# Fitting a nanobody to a DUF4183 domain

How does a binder grip a surface where proline rings and greasy side chains alternate with exposed backbone and polar groups? The nonpolar parts need a close fit, while the polar parts need partners to replace the water they lose. That is the problem at this site on a DUF4183 domain-containing protein from Paenibacillaceae.

Target sequence: MLPEVNRYFYLSPTDIQLNSPVTIPATQFTNDQGQPVTEFVTLGPSSYSSLFLNGILQKSSLSRISANALTLNAMGGTIYAGTSIILEIIHFSVIMDP

Starting nanobody: EVQLLESGGGEVQPGGSLRLSCAASGFTISDVDMVWYRQAPGKQREWVSVIVKGGSTNYAESVKGRFTISRDNAKNTLYLQMSSLRAEDTAVYYCARVYQGSSGEIYLSWGQGTLVTVKP

The two are predicted to dock like this:
């Protein structure tokens, strides 16, 4: 049994100021094959997510994830234009429960 | 209706130059941030350059010093002047506008792209 890994890619087009929450719709991301995304995979109890900025893993408190959007919390600072934003969602298939 | 129409692509020799244009309609180009992206066959889309509404510019490191982004507000047209072109610059080039929705959402509107081929 292998985990299901989904990666979603967004290149920041301009500076993003995190002085207020910022929402990036899922439709602005592409998958590993460069294809458009309509929704992120659903997060469940066996799912884990990681957010990377230019390859650097971020604290989970930076973001919230729904099926239709990534929201970056208002933690201050700037995500500069050209920054690679990668959302990775790992889903483990649950071994059968009674 | 928002439209972005790229043009100026074509074949060019290494070391050559091209000027890409992006004619915009349905919005005022100086009111938003404008971006160039490119995508080579089989590769992920790559950010190339931005000109922000206030006029400041920035570039990906791989094109810095060779490409110049500019706009003509009277013609509502975005430009990318490319020089010292290399084989790795071969891609479909897209212009995009960046706008923010009332709830803080960041959206991009894309053009159809124009192909640039740098021949050996």
């Amino acid at each position: 049994m292998l985990p299901e890994v989904n990666r979603y890619f967004y290149l920041s087009p301009t500076d993003i100021q995190l002085n207020s929450p910022v929402t990036i719709p899922a439709t602005q991301f592409t998958n590993d094959q460069g294809q458009p995304v309509t929704e992120f995979v659903t997060l469940g109890p066996s799912s884990y997510s990681s957010l990377f900025l230019n390859g650097i893993l971020q604290k989970s408190s930076l973001s919230r994830i729904s099926a239709n959007a990534l929201t970056l919390n208002a933690m201050g600072g700037t995500i500069y234009a050209g920054t690679s934003i990668i959302l990775e969602i790992i889903h483990f298939s649950v071994i059968m429960d009674p | 209706e928002v439209q972005l129409l790229e043009s100026g692509g074509g074949e060019v020799q290494p070391g050559g130059s091209l000027r890409l244009s992006c004619a915009a309609s349905g919005f005022t180009i100086s009111d938003v941030d404008m971006v160039w992206y490119r995508q080579a066959p089989g590769k992920q889309r790559e950010w190339v350059s931005v000109i922000v509404k206030g006029g400041s510019t920035n570039y990906a490191e791989s094109v810095k010093g060779r490409f110049t982004i500019s706009r003509d507000n009277a013609k509502n047209t975005l430009y990318l002047q490319m020089s010292s072109l290399r084989a790795e610059d071969t891609a479909v080039y897209y212009c995009a506008r960046v706008y923010q929705g009332s709830s803080g959402e960041i959206y991009l509107s894309w053009g159809q792209g124009t192909l640039v081929t740098v021949k050996p």

All structures here are predicted, and the binding verdicts are computed from their interfaces, not measured. Numbering runs sequentially along each chain, and residues belong to the nanobody unless marked as the target's. Each design is built on the current lead, the best so far, and compared with it.

## 1. G104->N

Problem: G104, in the CDR3 loop, only grazes target V22 and T23. Is binding lower or higher after G104->N?

Solution: Predicted binding is higher, and this becomes the current lead. N104 hydrogen-bonds to the backbone of target P21 and pairs backbone to backbone with target T23, probably securing CDR3 along that strand.

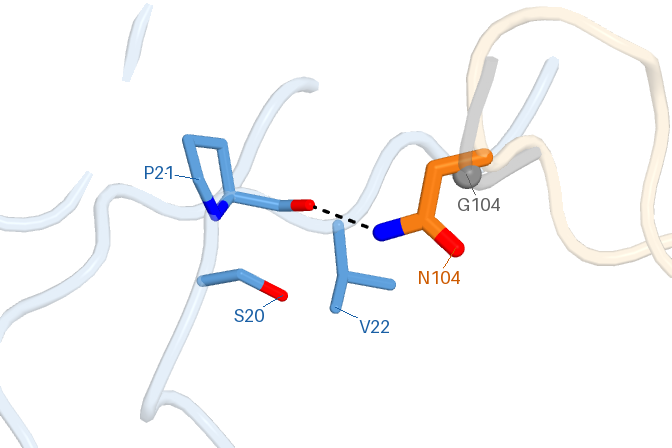
G104->N is shown by target S20, P21 and V22, with the old side chain gray, the new one orange and target residues blue. In every panel, a dashed line is a polar contact in that particular model; the text goes by what most predictions agree on, which may be fewer bonds.

## 2. V35->F

Problem: V35, in CDR1, rests against target P13. Does V35->F reduce the nanobody's hold?

Solution: Yes, the predicted hold is greatly reduced. No reliable pose emerges, perhaps because the ring cannot fit where valine does.

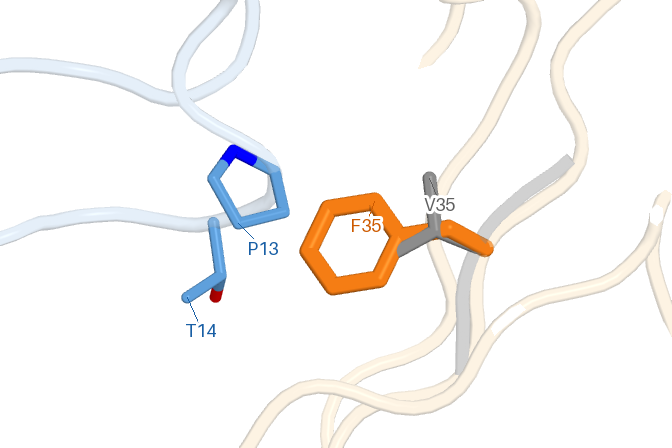
V35->F is overlaid on the earlier pose near target P13 and T14.

## 3. E105->Q/L108->M

Problem: In CDR3, E105 lies against target T23 and P25, while L108 touches target P13 and hydrogen-bonds through its backbone to target Q28. What's the verdict on E105->Q/L108->M?

Solution: Unfavorable: much weaker predicted binding. The placement is uncertain, and neither mutation can be blamed alone.

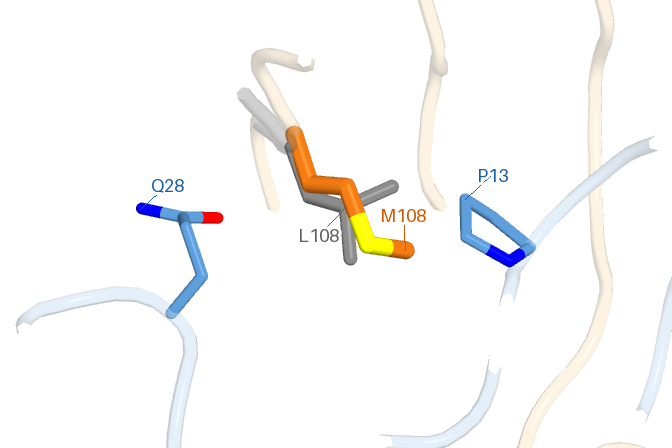
L108->M is overlaid on the earlier pose near target P13 and Q28.

## 4. N58->K

Problem: N58, in CDR2, has no steady contact with the target. Is binding lower or higher after N58->K?

Solution: Much higher in the prediction, so K58 joins the current lead. It forms a salt bridge with target D15, the likely source of the gain. Elsewhere, R45 now meets target L11, and Y107 meets target Q28.

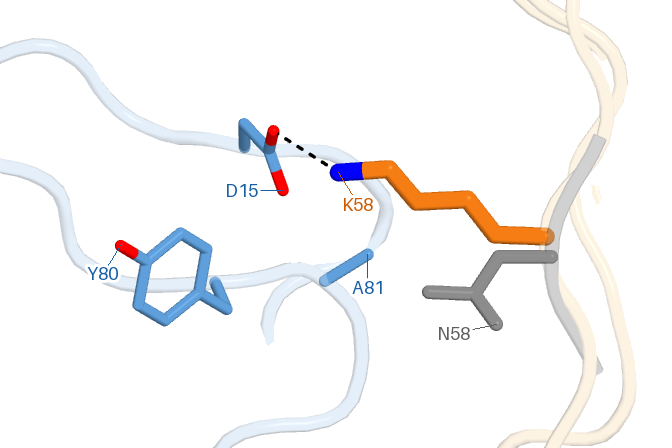
N58->K appears with target D15, Y80 and A81.

## 5. V50->Y/N104->Y

Problem: V50, in CDR2, brushes target P13, T14 and A81, while N104 bonds to the target backbone at P21 and T23. Does V50->Y/N104->Y loosen the hold?

Solution: Yes, the modelled hold is far weaker, with no dependable pose. Either large ring could crowd the interface.

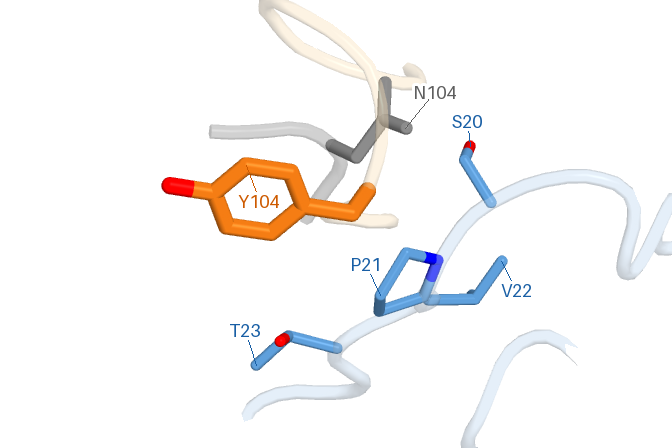
N104->Y appears with target S20, P21, V22 and T23.

## 6. Y107->S

Problem: Y107, in CDR3, lies against target P25 and Q28. What's the verdict on Y107->S?

Solution: Unfavorable: weaker predicted binding. Serine keeps target Q28 but loses P25, suggesting that the ring's contact with proline is useful.

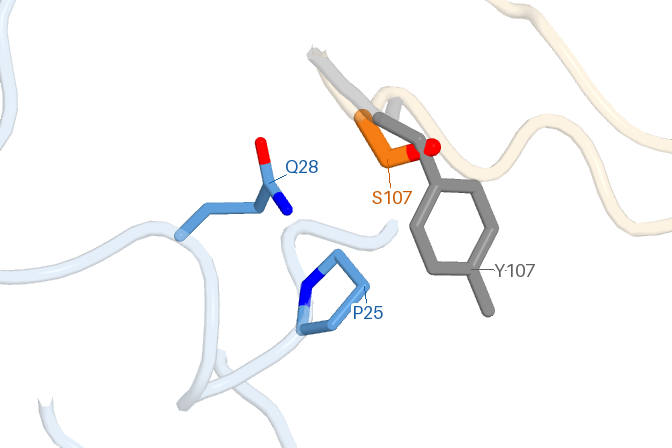
Y107->S appears with target P25 and Q28.

## 7. V32->Y/G101->T

Problem: Neither V32 in CDR1 nor G101 in CDR3 consistently touches the target. Is binding lower or higher after V32->Y/G101->T?

Solution: Computed binding is higher, and both mutations enter the current lead. Neither new residue makes steady contact, but N104 gains packing against target V22 while E105 loses target P25. An effect on loop shape is plausible, though the credit cannot be divided.

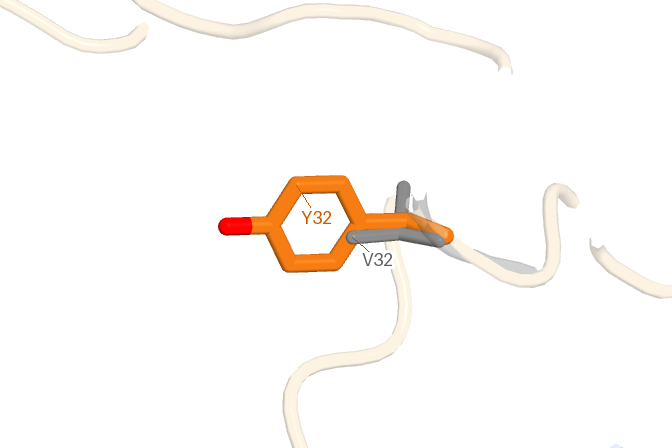
V32->Y is shown with no target residue close enough to draw.

## 8. Y107->E

Problem: Y107 covers target P25 and Q28. Does Y107->E reduce the hold?

Solution: Yes, the predicted hold is reduced. Glutamate merely skims target Q28, and L108 loses its hydrogen bond to that residue. Framework Q44 picks up target F9 and the backbone of target N31 and D32, apparently without making up the loss.

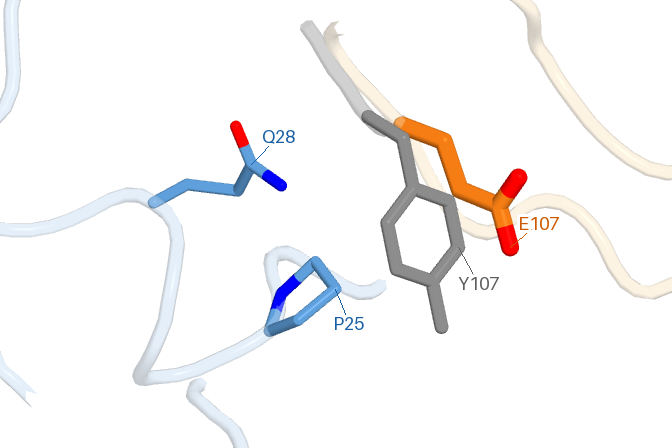
Y107->E appears with target P25 and Q28.

## 9. K58->R

Problem: K58 forms a salt bridge with target D15. What's the verdict on K58->R?

Solution: Indifferent: no real predicted change, so the current lead keeps lysine. Arginine makes the same bridge, suggesting that positive charge matters more here than exact shape.

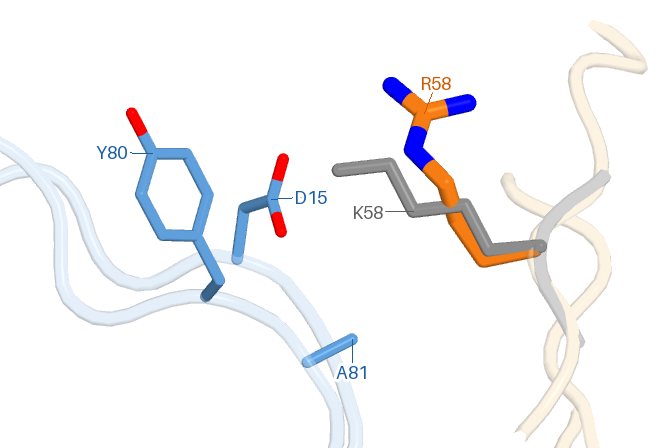
K58->R appears with target D15, Y80 and A81.

## 10. D33->Y

Problem: D33, in CDR1, touches target T14 and hydrogen-bonds to it. Is binding lower or higher after D33->Y?

Solution: Predicted binding is lower. Tyrosine still touches target T14, as V98 now does too, but the hydrogen bond is gone. Packing seems a poor substitute for it.

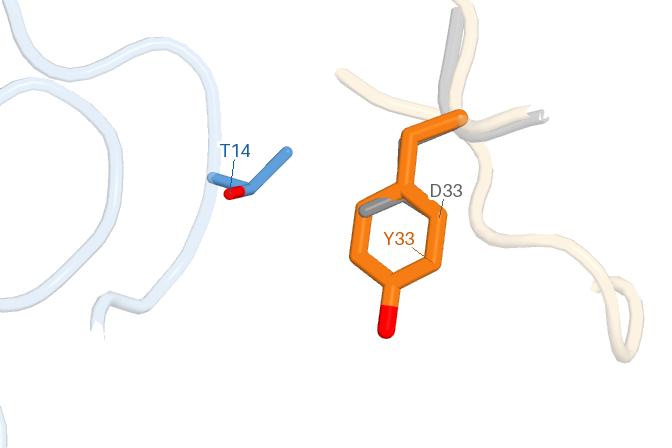
D33->Y appears with target T14.

## 11. I106->Q

Problem: I106, in CDR3, nestles against target I16 and V22 and pairs its backbone with target T23. Does I106->Q weaken the hold?

Solution: Yes, the computed hold falls sharply. Glutamine keeps the backbone pairing, touches target P13 and hydrogen-bonds to target Y10, but leaves the two greasy residues. D33 also loses its bond to target T14. The new polar contact probably cannot repay the lost hydrophobic packing.

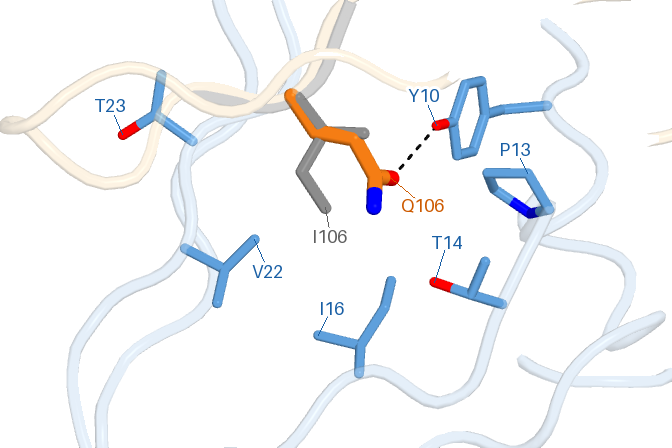
I106->Q appears with target Y10, P13, I16, V22 and T23.

## 12. D33->G

Problem: D33 supplies both packing and a hydrogen bond at target T14. What's the verdict on D33->G?

Solution: Unfavorable: weaker expected binding. Glycine makes no lasting contact. Both a larger and a smaller replacement fall short, which points to aspartate's hydrogen bond.

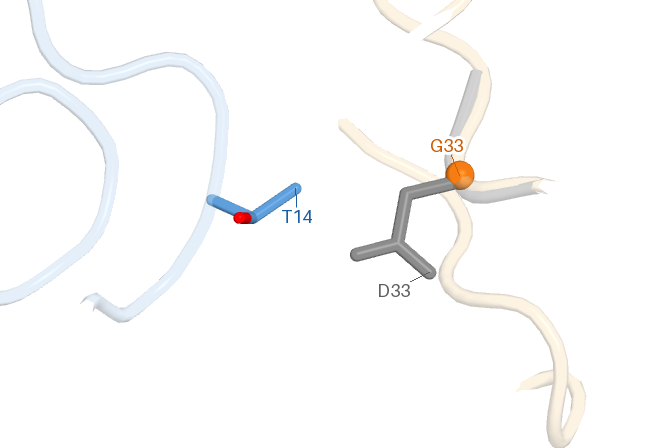
D33->G appears with target T14.

## 13. Y107->K

Problem: Y107 sits against target P25 and Q28. Is binding lower or higher after Y107->K?

Solution: Much lower in the model. Lysine keeps target P25 but not Q28, while R45 loses target L11 and N104 loses target V22. Q44 gains target F9, N31 and D32. These scattered changes suggest a shift into a poorer fit.

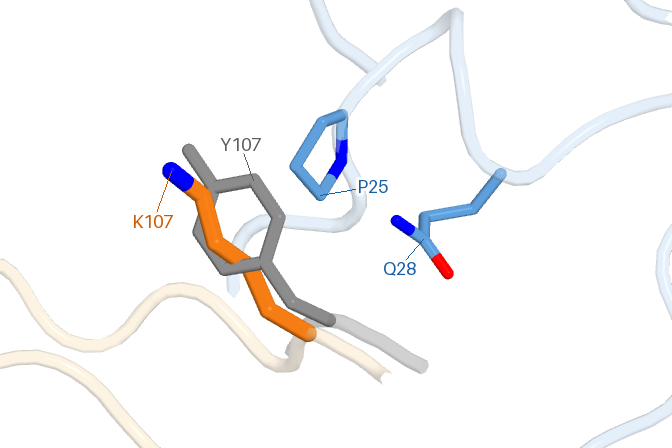
Y107->K appears with target P25 and Q28.

## 14. V35->S/N104->G

Problem: V35 touches target P13, while N104 rests on target V22 and hydrogen-bonds with target S20, P21 and T23. Does V35->S/N104->G reduce the hold?

Solution: Yes, the predicted hold is far weaker, and the pose is unresolved. Undoing design 1 probably contributes, but serine's share is unknown.

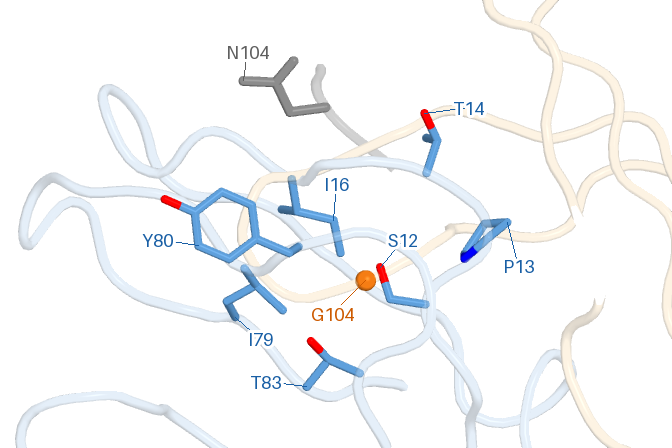
N104->G is overlaid on the earlier pose, with target residues including P13, T14, I16 and Y80.

## 15. E105->L

Problem: E105 leans on target T23. What's the verdict on E105->L?

Solution: Unfavorable: much weaker computed binding. Leucine keeps target T23 and adds P25, so the contacts do not explain the drop.

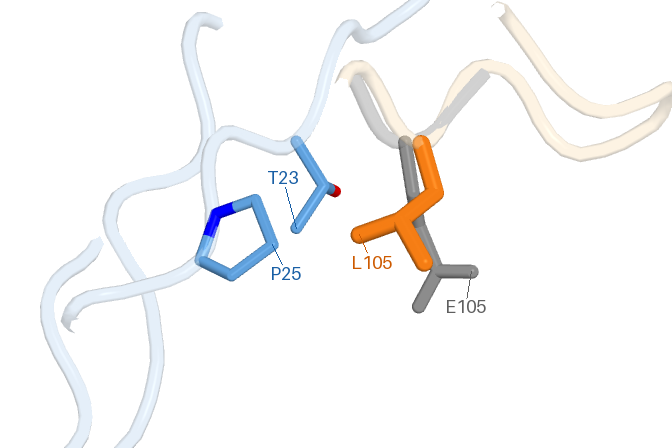
E105->L appears with target T23 and P25.

## 16. Y107->F

Problem: Y107 meets target P25 and Q28. Is binding lower or higher after Y107->F, which removes its hydroxyl?

Solution: Predicted binding is lower. Phenylalanine touches the same residues, so the hydroxyl seems to help in a way the contacts do not reveal.

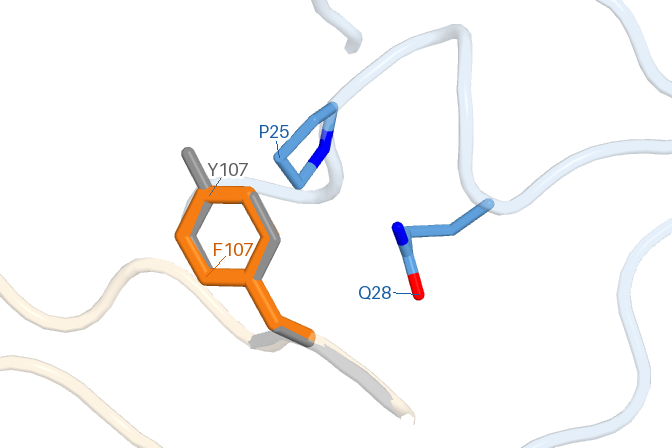
Y107->F appears with target P25 and Q28.

## 17. E105->S/L108->K

Problem: E105 touches target T23, while L108 touches target P13 and bonds through its backbone to target Q28. Does E105->S/L108->K loosen the hold?

Solution: Yes, the modelled hold drops steeply, leaving no trustworthy pose. Losing glutamate, placing a charge beside proline, or both could be responsible.

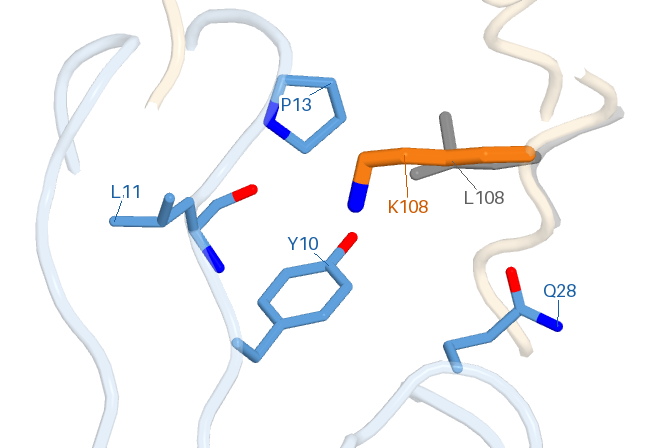
L108->K is overlaid on the earlier pose near target Y10, L11, P13 and Q28.

## 18. Q100->L/Y107->F

Problem: Q100, in CDR3, just reaches target V22, and Y107 rests on target P25 and Q28. What's the verdict on Q100->L/Y107->F?

Solution: Unfavorable: far weaker predicted binding, with no settled pose. Y107->F alone costs less, so Q100->L probably adds harm, at least in this pairing.

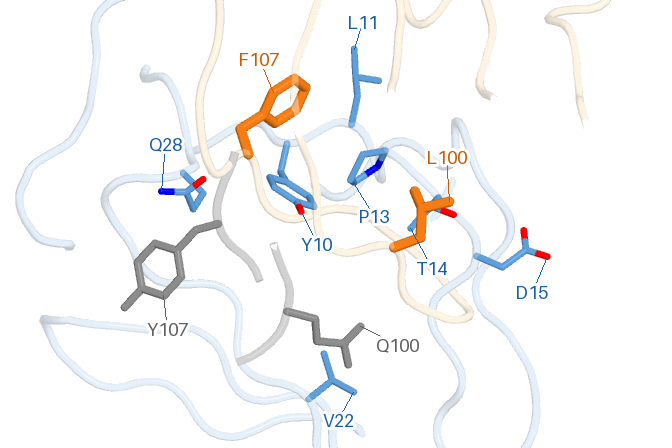
Q100->L/Y107->F is overlaid on the earlier pose, with target residues including Y10, P13, V22 and Q28.

## What this target wants

The best design overall is design 7, which carries V32->Y/N58->K/G101->T/G104->N and is predicted to bind far better than the start, with a confidently modelled interface.

Final sequence: EVQLLESGGGEVQPGGSLRLSCAASGFTISDYDMVWYRQAPGKQREWVSVIVKGGSTKYAESVKGRFTISRDNAKNTLYLQMSSLRAEDTAVYYCARVYQTSSNEIYLSWGQGTLVTVKP

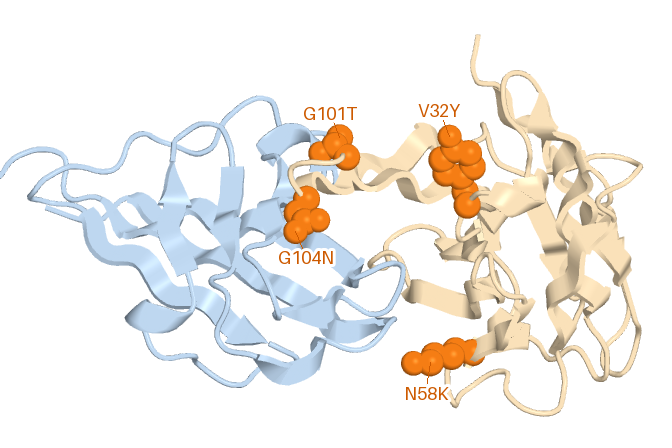
The whole final complex shows the target in pale blue and the nanobody in pale orange, with side chains that differ from the start as orange spheres.

The predictions favor a hydrophobic cradle around target P13, built from V35, Y37, W47, V98 and L108. Framework Y37 and W47 also hydrogen-bond to the target backbone, though neither is varied here. Around that core, they favor aspartate at 33 for target T14 and lysine or arginine at 58 for target D15.

Along the target strand at T23, they favor backbone pairing with CDR3, supported by a hydrogen-bonding asparagine at 104, glutamate at 105, a nonpolar isoleucine at 106 and tyrosine at 107. Y32 and T101 help as a pair, apparently indirectly.

They argue against a bulky ring at 35, losing the hydrogen bond at 33, leucine at 105, a polar glutamine at 106, and every replacement tried at 107, even phenylalanine.